The target is a cytidine deaminase from the Terrabacteria group.

Target sequence: MLTDELREKLIEAALEARRWAYAPYSGYSVGAALLTASGRIYDGVNVENASYPNTICAERVAVFKAVSEGEREFIAIAVVTSNGGAPCGACRQVLSEFGFDTIVLIADERRNLVAETTVGELLPRAFRKEQVVKETRASV

Starting nanobody, numbered sequentially along the chain: QLQLVESGGGLVQAGGSMRLSCAASGSIEDDVMGWHRQAPGKQRELVAAILGDVTTYDDSVKGRFTISRDNTKNTVYLQMNSLKVEDTAVYYCARSRITRSGPKYWGQGTQVTVSS

The predicted pose of the binder on its target:
């Protein structure tokens, strides 16, 4: 179990990052804080796009920053929104690439912990990387 | 600074078991503790990490290796079962404070050799 102090630290980091969200179309600012197995915290915010499908969620920004620095194993991610909304399906899938046991802290902008769950609980019967067909030989 | 000393390595036959220990000179209760390994010619890779009761594992060892800790002894363990030749590596204990950027502390390493 995460300690209350650590939960608060991650939620606070996500809330601090959230101020930088780029959400001119929805007004729905999201902050995320990802704790990796190296003990580092990577934050992220949503970055909306006029072409809505090109919007990148805060959780994915945090993951991409961490992976770009060589991180591969995650412990927990906090997600802060105005109302404690859960990660979207795309973010659940991206998080699942790096493990299903990753803890997900869902909080609102008043720092209330709305839910504590795991990627696996958020994405039952996920499409898994082991399901990618391996019928090609060494040269694809 | 915090000192980390690994022990328990050696030669083991494939299919066998081995337990590594990492004794820390100070409290590990609030830290991410981990085991990494480096095979010859390869980069050091994470094997397992623990923070409180939360554990994570590289996919290659999941189900075979178990990380645990004893805060009263400031010691972290890696129980390695069903060992394979590809598990042969120098195993390093690592300690990290939870921070945006901070130093990682490493032990000296202990050799694990798995023979076929």
């Amino acid at each position: 179990m995460l300690t209350d102090e650590l939960r608060e630290k991650l939620i606070e980091a996500a809330l601090e990052a959230r101020r930088w969200a780029y959400a001119p179309y929805s007004g729905y600012s999201v902050g995320a804080a990802l704790l990796t197995a190296s003990g580092r915290i990577y934050d992220g915010v949503n970055v909306e796009n006029a072409s809505y499908p090109n919007t990148i969620c805060a959780e994915r920004v945090a993951v991409f920053k961490a992976v770009s620095e060589g991180e591969r194993e995650f412990i927990a991610i906090a997600v802060v929104t105005s109302n404690g909304g859960a990660p979207c399906g795309a973010c659940r899938q991206v998080l699942s690439e790096f493990g299903f046991d990753t803890i997900v802290l869902i909080a609102d902008e008043r720092r209330n912990l709305v839910a504590e769950t795991t990627v696996g609980e958020l994405l039952p019967r996920a499409f898994r990387k082991e399901q990618v067909v391996k019928e090609t030989r060494a040269s694809v | 600074q915090l000192q980390l000393v690994e022990s328990g390595g050696g030669l083991v036959q494939a299919g066998g078991s081995m337990r590594l220990s990492c004794a820390a000179s100070g409290s590990i209760e609030d830290d991410v503790m981990g085991w990494h390994r480096q095979a010859p010619g390869k980069q050091r890779e994470l094997v397992a990490a623990i923070l409180g009761d939360v554990t994570t594992y590289d996919d290659s060892v999941k189900g075979r290796f178990t990380i645990s800790r004893d805060n009263t002894k400031n010691t972290v363990y890696l129980q390695m079962n069903s060992l394979k030749v590809e598990d042969t590596a120098v195993y390093y204990c690592a300690r990290s404070r939870i921070t945006r950027s901070g130093p990682k502390y490493w032990g000296q390493g202990t050799q694990v050799t798995v023979s076929s």

Nothing here is measured in the laboratory: structures are computed, and each outcome reflects how a prediction model rates the interface.

## Mutant 1: I98E

Replacing I98 in the binder's CDR3 with glutamate reduces predicted binding. A hydrophobic side chain becomes charged, but neither this mutant nor the starting design is placed reliably on the target, so contacts cannot explain the loss.

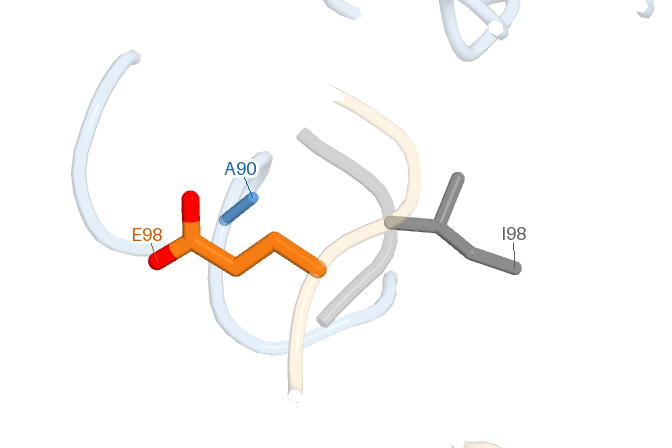
I98E near target A90, with the old binder laid onto the new pose (old side chain gray, new one orange, target residues blue). Only one of the repeated predictions is pictured each time, with dashes for its possible hydrogen bonds; only those that persist from model to model count as bonds in the text.

## Mutant 2: L51F

The CDR2 replacement L51F is predicted to be damaging. Phenylalanine is bulkier than leucine, but its surroundings are unknown because the binding mode remains uncertain. The starting design stays the baseline.

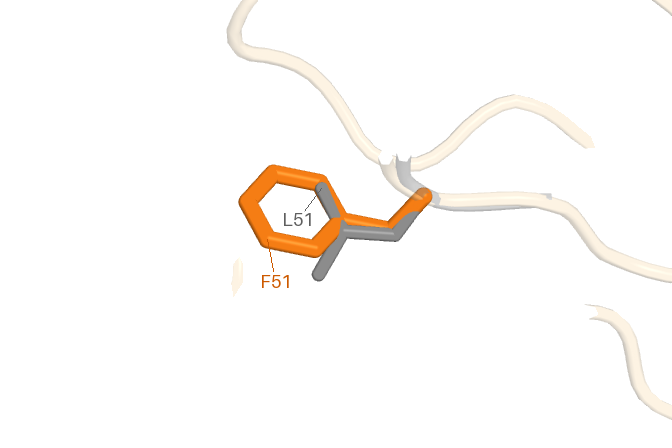
L51F, with the old binder laid onto the new pose and no target residue close enough to draw.

## Mutant 3: R97E

With R97E in CDR3, predicted binding is improved. The binder now adopts a well-defined position, in which E97 only grazes target G39. So slight a contact does not explain the gain; the charge reversal may act indirectly, perhaps through the loop's conformation. R97E enters the baseline.

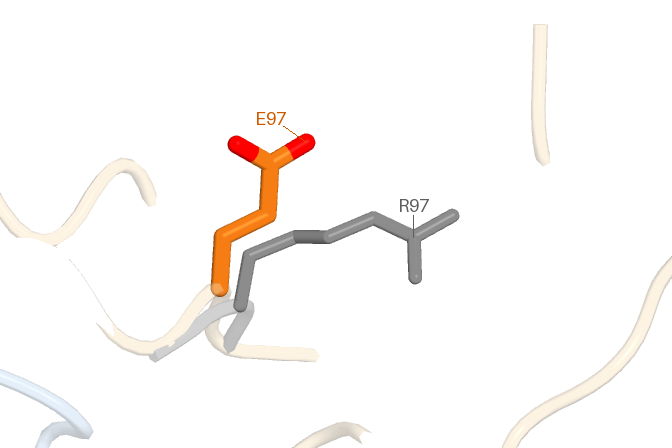
R97E, with no target residue near enough to be shown.

## Mutant 4: A49Y

A49Y in CDR2 is predicted to be severely damaging. The alanine's methyl group rests against target A37, whereas the mutant has no reliable placement. A tyrosine ring probably needs more room than this spot offers.

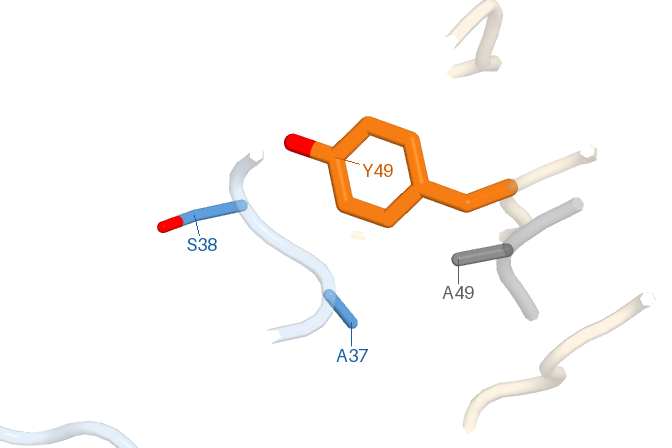
A49Y beside target A37 and S38.

## Mutant 5: D53A/S96Q/T99W

Combining D53A in CDR2 with S96Q and T99W in CDR3 greatly reduces predicted binding. In the baseline, binder D53 and S96 hydrogen-bond to the backbone of target M1 and S38, respectively, while T99 pairs backbone to backbone with target G39 and I41. The mutant loses its defined binding mode. Alanine cannot make the aspartate's bond, and the larger CDR3 residues may disturb the pairing, but these effects cannot be separated.

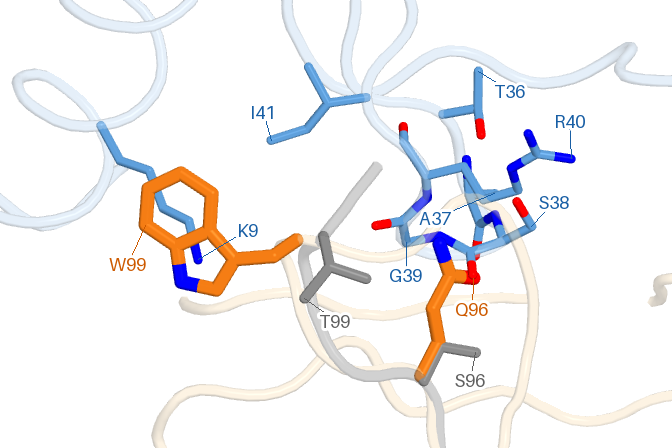
T99W and S96Q laid onto the baseline pose, near target K9, S38, G39 and I41.

## Mutant 6: V32M

V32M in CDR1 is predicted to be tolerated, leaving binding essentially unchanged. Methionine keeps the valine's contacts with target A37, G39 and I75 and also reaches L35. Nearby gains and losses may cancel: binder L46 and T56 now meet target A37, and binder V54 shifts from target I103 to I75, which binder L51 leaves. The baseline keeps valine.

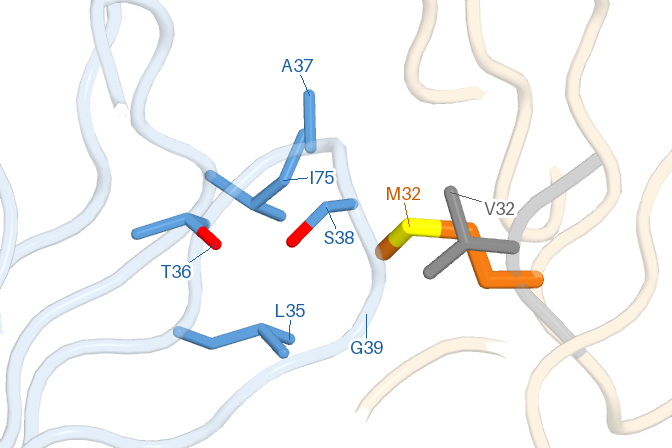
V32M among target L35, A37, G39 and I75.

## Mutant 7: I98Q/T99F

Predicted binding is sharply reduced by the CDR3 pair I98Q/T99F. Binder I98 lies against target L6, L35 and I41, and its backbone hydrogen-bonds to target K9. The mutant cannot be placed with confidence. Polar glutamine plausibly suits this hydrophobic patch poorly, although the ring at position 99 may also contribute.

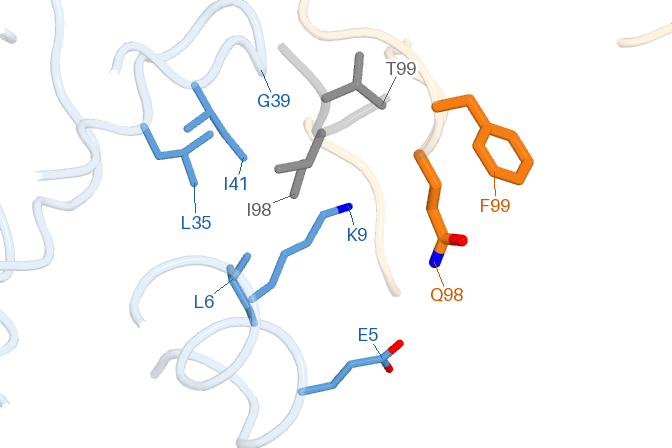
I98Q/T99F laid onto the baseline pose, near target L6, K9, L35, G39 and I41.

## Mutant 8: A49G/G102R

A49G in CDR2 with G102R in CDR3 is predicted to be highly damaging, and no clear binding mode survives. Glycine removes the methyl group that meets target A37. Arginine adds bulk and positive charge where binder G102 skims target R40, itself positive. Either could be responsible.

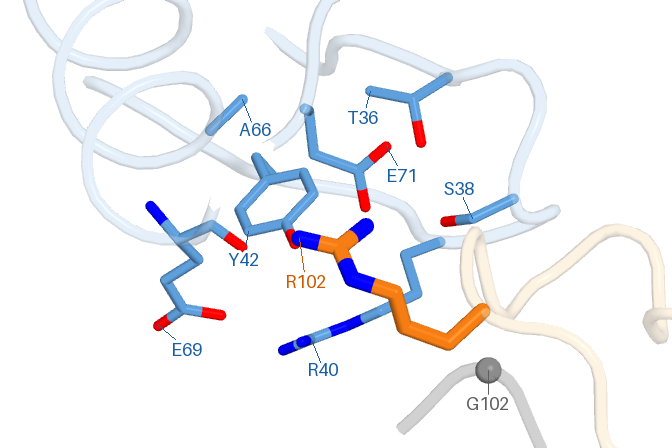
G102R laid onto the baseline pose, near target S38, R40, Y42, E69 and E71.

## Mutant 9: S96M/T99V

The CDR3 replacements S96M/T99V strongly reduce predicted binding, leaving the binder's position uncertain. Methionine lacks the hydroxyl that bonds to the backbone of target S38. Valine resembles threonine in shape and could in principle keep the backbone pairing, which makes S96M the more obvious suspect, but neither is tested alone.

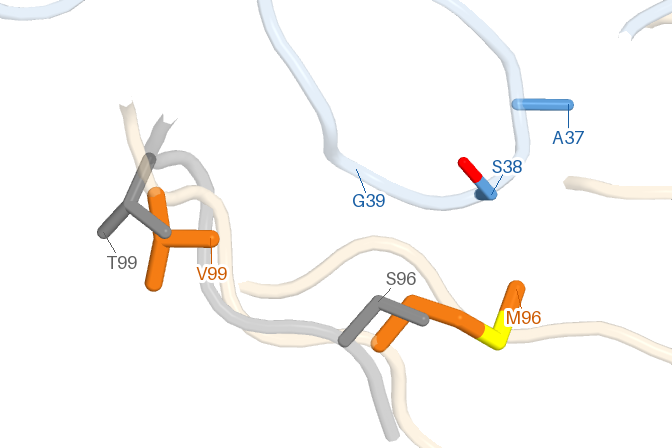
S96M/T99V beside target A37, S38 and G39.

## Mutant 10: D58E/I98Y/S101Y

With D58E in CDR2 and I98Y/S101Y in CDR3, predicted binding is greatly reduced. Binder D58 sits near the like-charged target E73, and glutamate preserves that charge. Tyrosines replace I98 on the hydrophobic patch and S101 at the edge of target R40. Crowding is plausible, but the mutant gives no dependable complex in which to check it.

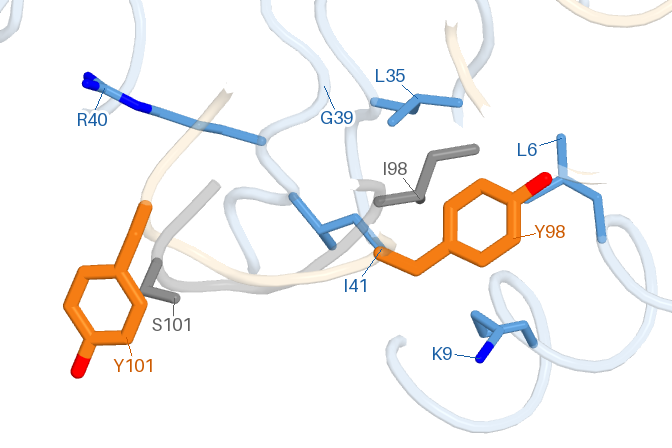
I98Y and S101Y near target L6, L35, R40 and I41.

## Mutant 11: D53F/R100D

D53F in CDR2 with R100D in CDR3 is predicted to be very damaging. Binder R100 forms a salt bridge with target D43, and its backbone bonds to target R40. Aspartate would be expected to repel D43, while phenylalanine cannot reproduce the hydrogen bond to target M1. Either change could explain why the mutant finds no settled position.

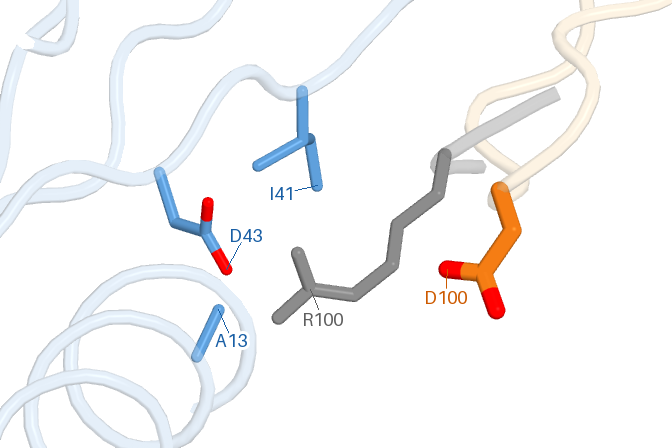
R100D near target A13, I41 and D43.

## Mutant 12: T56R/D58K

The CDR2 pair T56R/D58K greatly improves predicted binding. Where T56 hydrogen-bonds to target E73, the longer arginine lies along target F74, I75 and D101 and hydrogen-bonds to their backbone. K58 only brushes target E73, but it replaces a negative charge beside that glutamate.

Better reach and charge complementarity probably both help, though their shares are unknown. The gain comes even as binder D59 approaches the like-charged target E73, and binder V32 and V54 lose contact with target A37 and I103, respectively. The baseline becomes T56R/D58K/R97E.

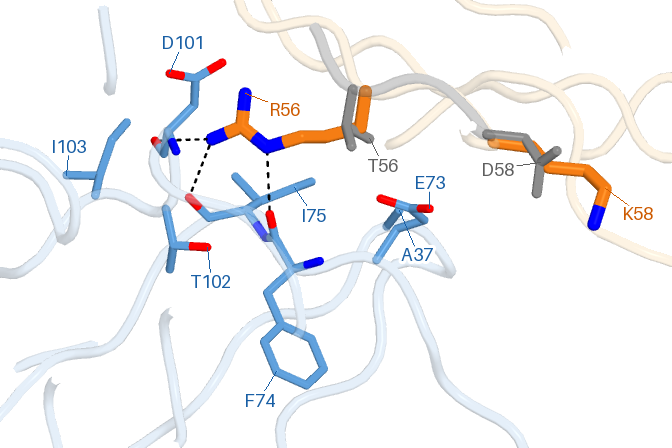
T56R/D58K near target E73, F74, I75 and D101.

## Mutant 13: L51R/S96K

Predicted binding is much reduced by L51R in CDR2 with S96K in CDR3. Binder L51 leans on target I75, and S96 bonds to the backbone of target S38. Long, charged side chains probably fit poorly at one or both sites, and the modelled complex becomes unreliable.

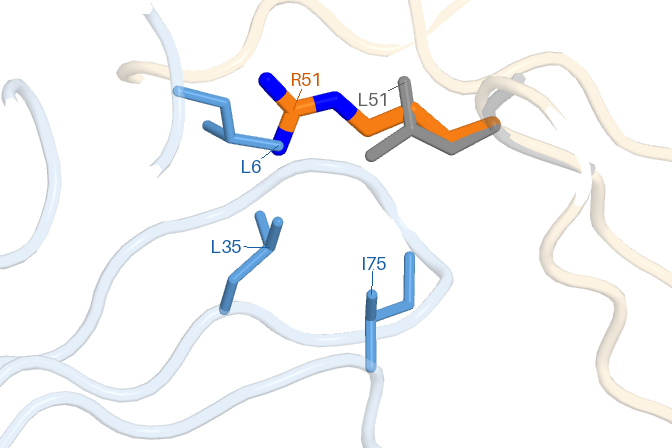
L51R laid onto the baseline pose, near target L6, L35 and I75.

## Mutant 14: D53V/R56N/I98Y

D53V/R56N/I98Y, spanning CDR2 and CDR3, is predicted to be severely damaging, with no convincing placement of the binder. Valine cannot make the side-chain bond to target M1, asparagine is probably too short to reproduce arginine's contacts, and tyrosine again replaces the hydrophobic I98. No single replacement can be blamed.

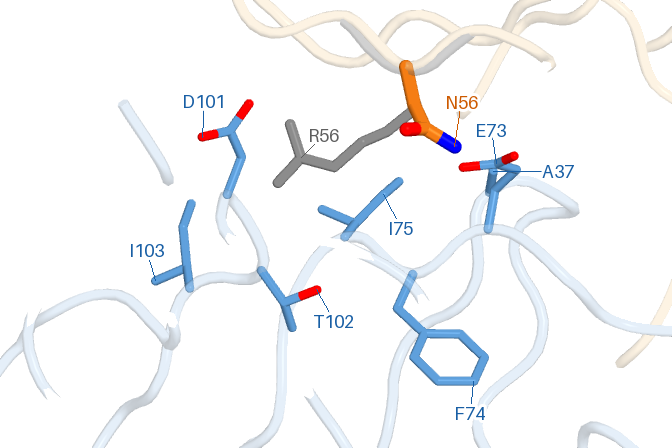
R56N laid onto the baseline pose, near target E73, F74, I75 and D101.

## Mutant 15: V32M/Y57L/P103N

V32M/Y57L/P103N, with a replacement in each CDR, is predicted to be advantageous. M32 keeps contact with target I75, gives up G39 and gains L35 and A37. Binder position 57 still only grazes target E73, and position 103 makes no lasting target contact. Elsewhere, binder L46 and R56 settle against target A37, and binder V54 takes over from L51 at target I75.

Better hydrophobic packing is a tempting explanation, but V32M alone is neutral on the earlier baseline. The gain may therefore depend on the altered CDR2 or on indirect effects of its companions. All three replacements are kept.

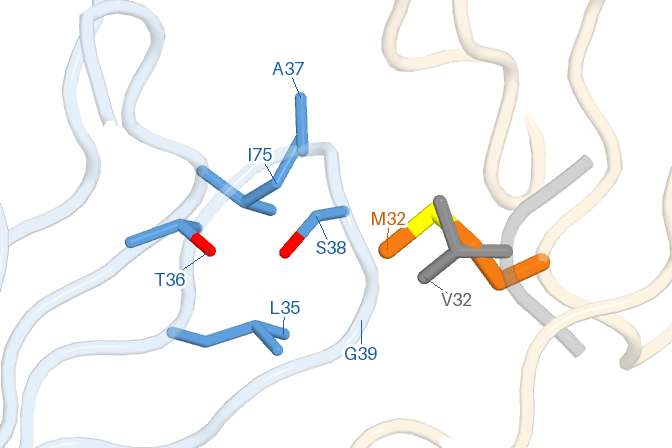
V32M surrounded by target L35, A37, G39 and I75.

## What the predictions favor

The best design is V32M/T56R/Y57L/D58K/R97E/P103N, with predicted binding greatly improved over the start.

Final sequence: QLQLVESGGGLVQAGGSMRLSCAASGSIEDDMMGWHRQAPGKQRELVAAILGDVTRLKDSVKGRFTISRDNTKNTVYLQMNSLKVEDTAVYYCARSEITRSGNKYWGQGTQVTVSS

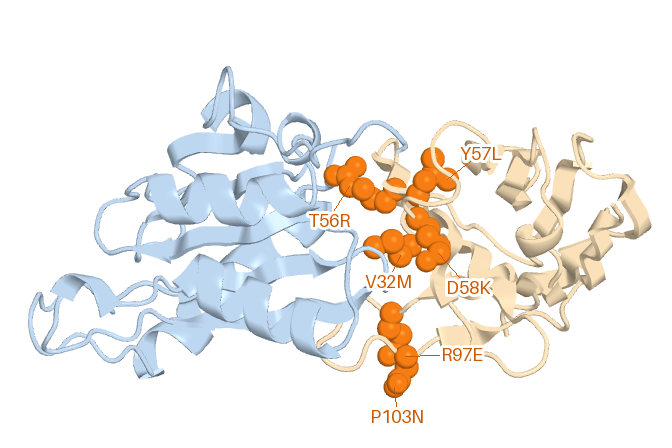
The final complex, with the target pale blue, the binder pale orange and side chains that differ from the start as orange spheres.

In CDR3, the predictions favor an aliphatic I98 against target L6, L35 and I41, backbone pairing through T99, and a positive R100 opposite target D43. Short polar side chains, S96 and the CDR2 residue D53, bond to the target's backbone. Glutamate is preferred to arginine at binder position 97, for reasons the contacts leave open.

Around target A37 and I75, the favored binder offers a small A49 and hydrophobic L46, V54 and M32, although valine also serves at 32. A long R56 reaches the backbone of target F74, I75 and D101, and lysines suit the neighborhood of target E73, where framework K62 forms a salt bridge.

The predictions argue against tyrosine at binder position 49 and glutamate at 98. Less certainly, because these replacements come in combinations, they also disfavor aromatic bulk at 98 and 99, longer side chains at 96, loss of the aspartate at 53, and like charges facing target R40, D43 or E73.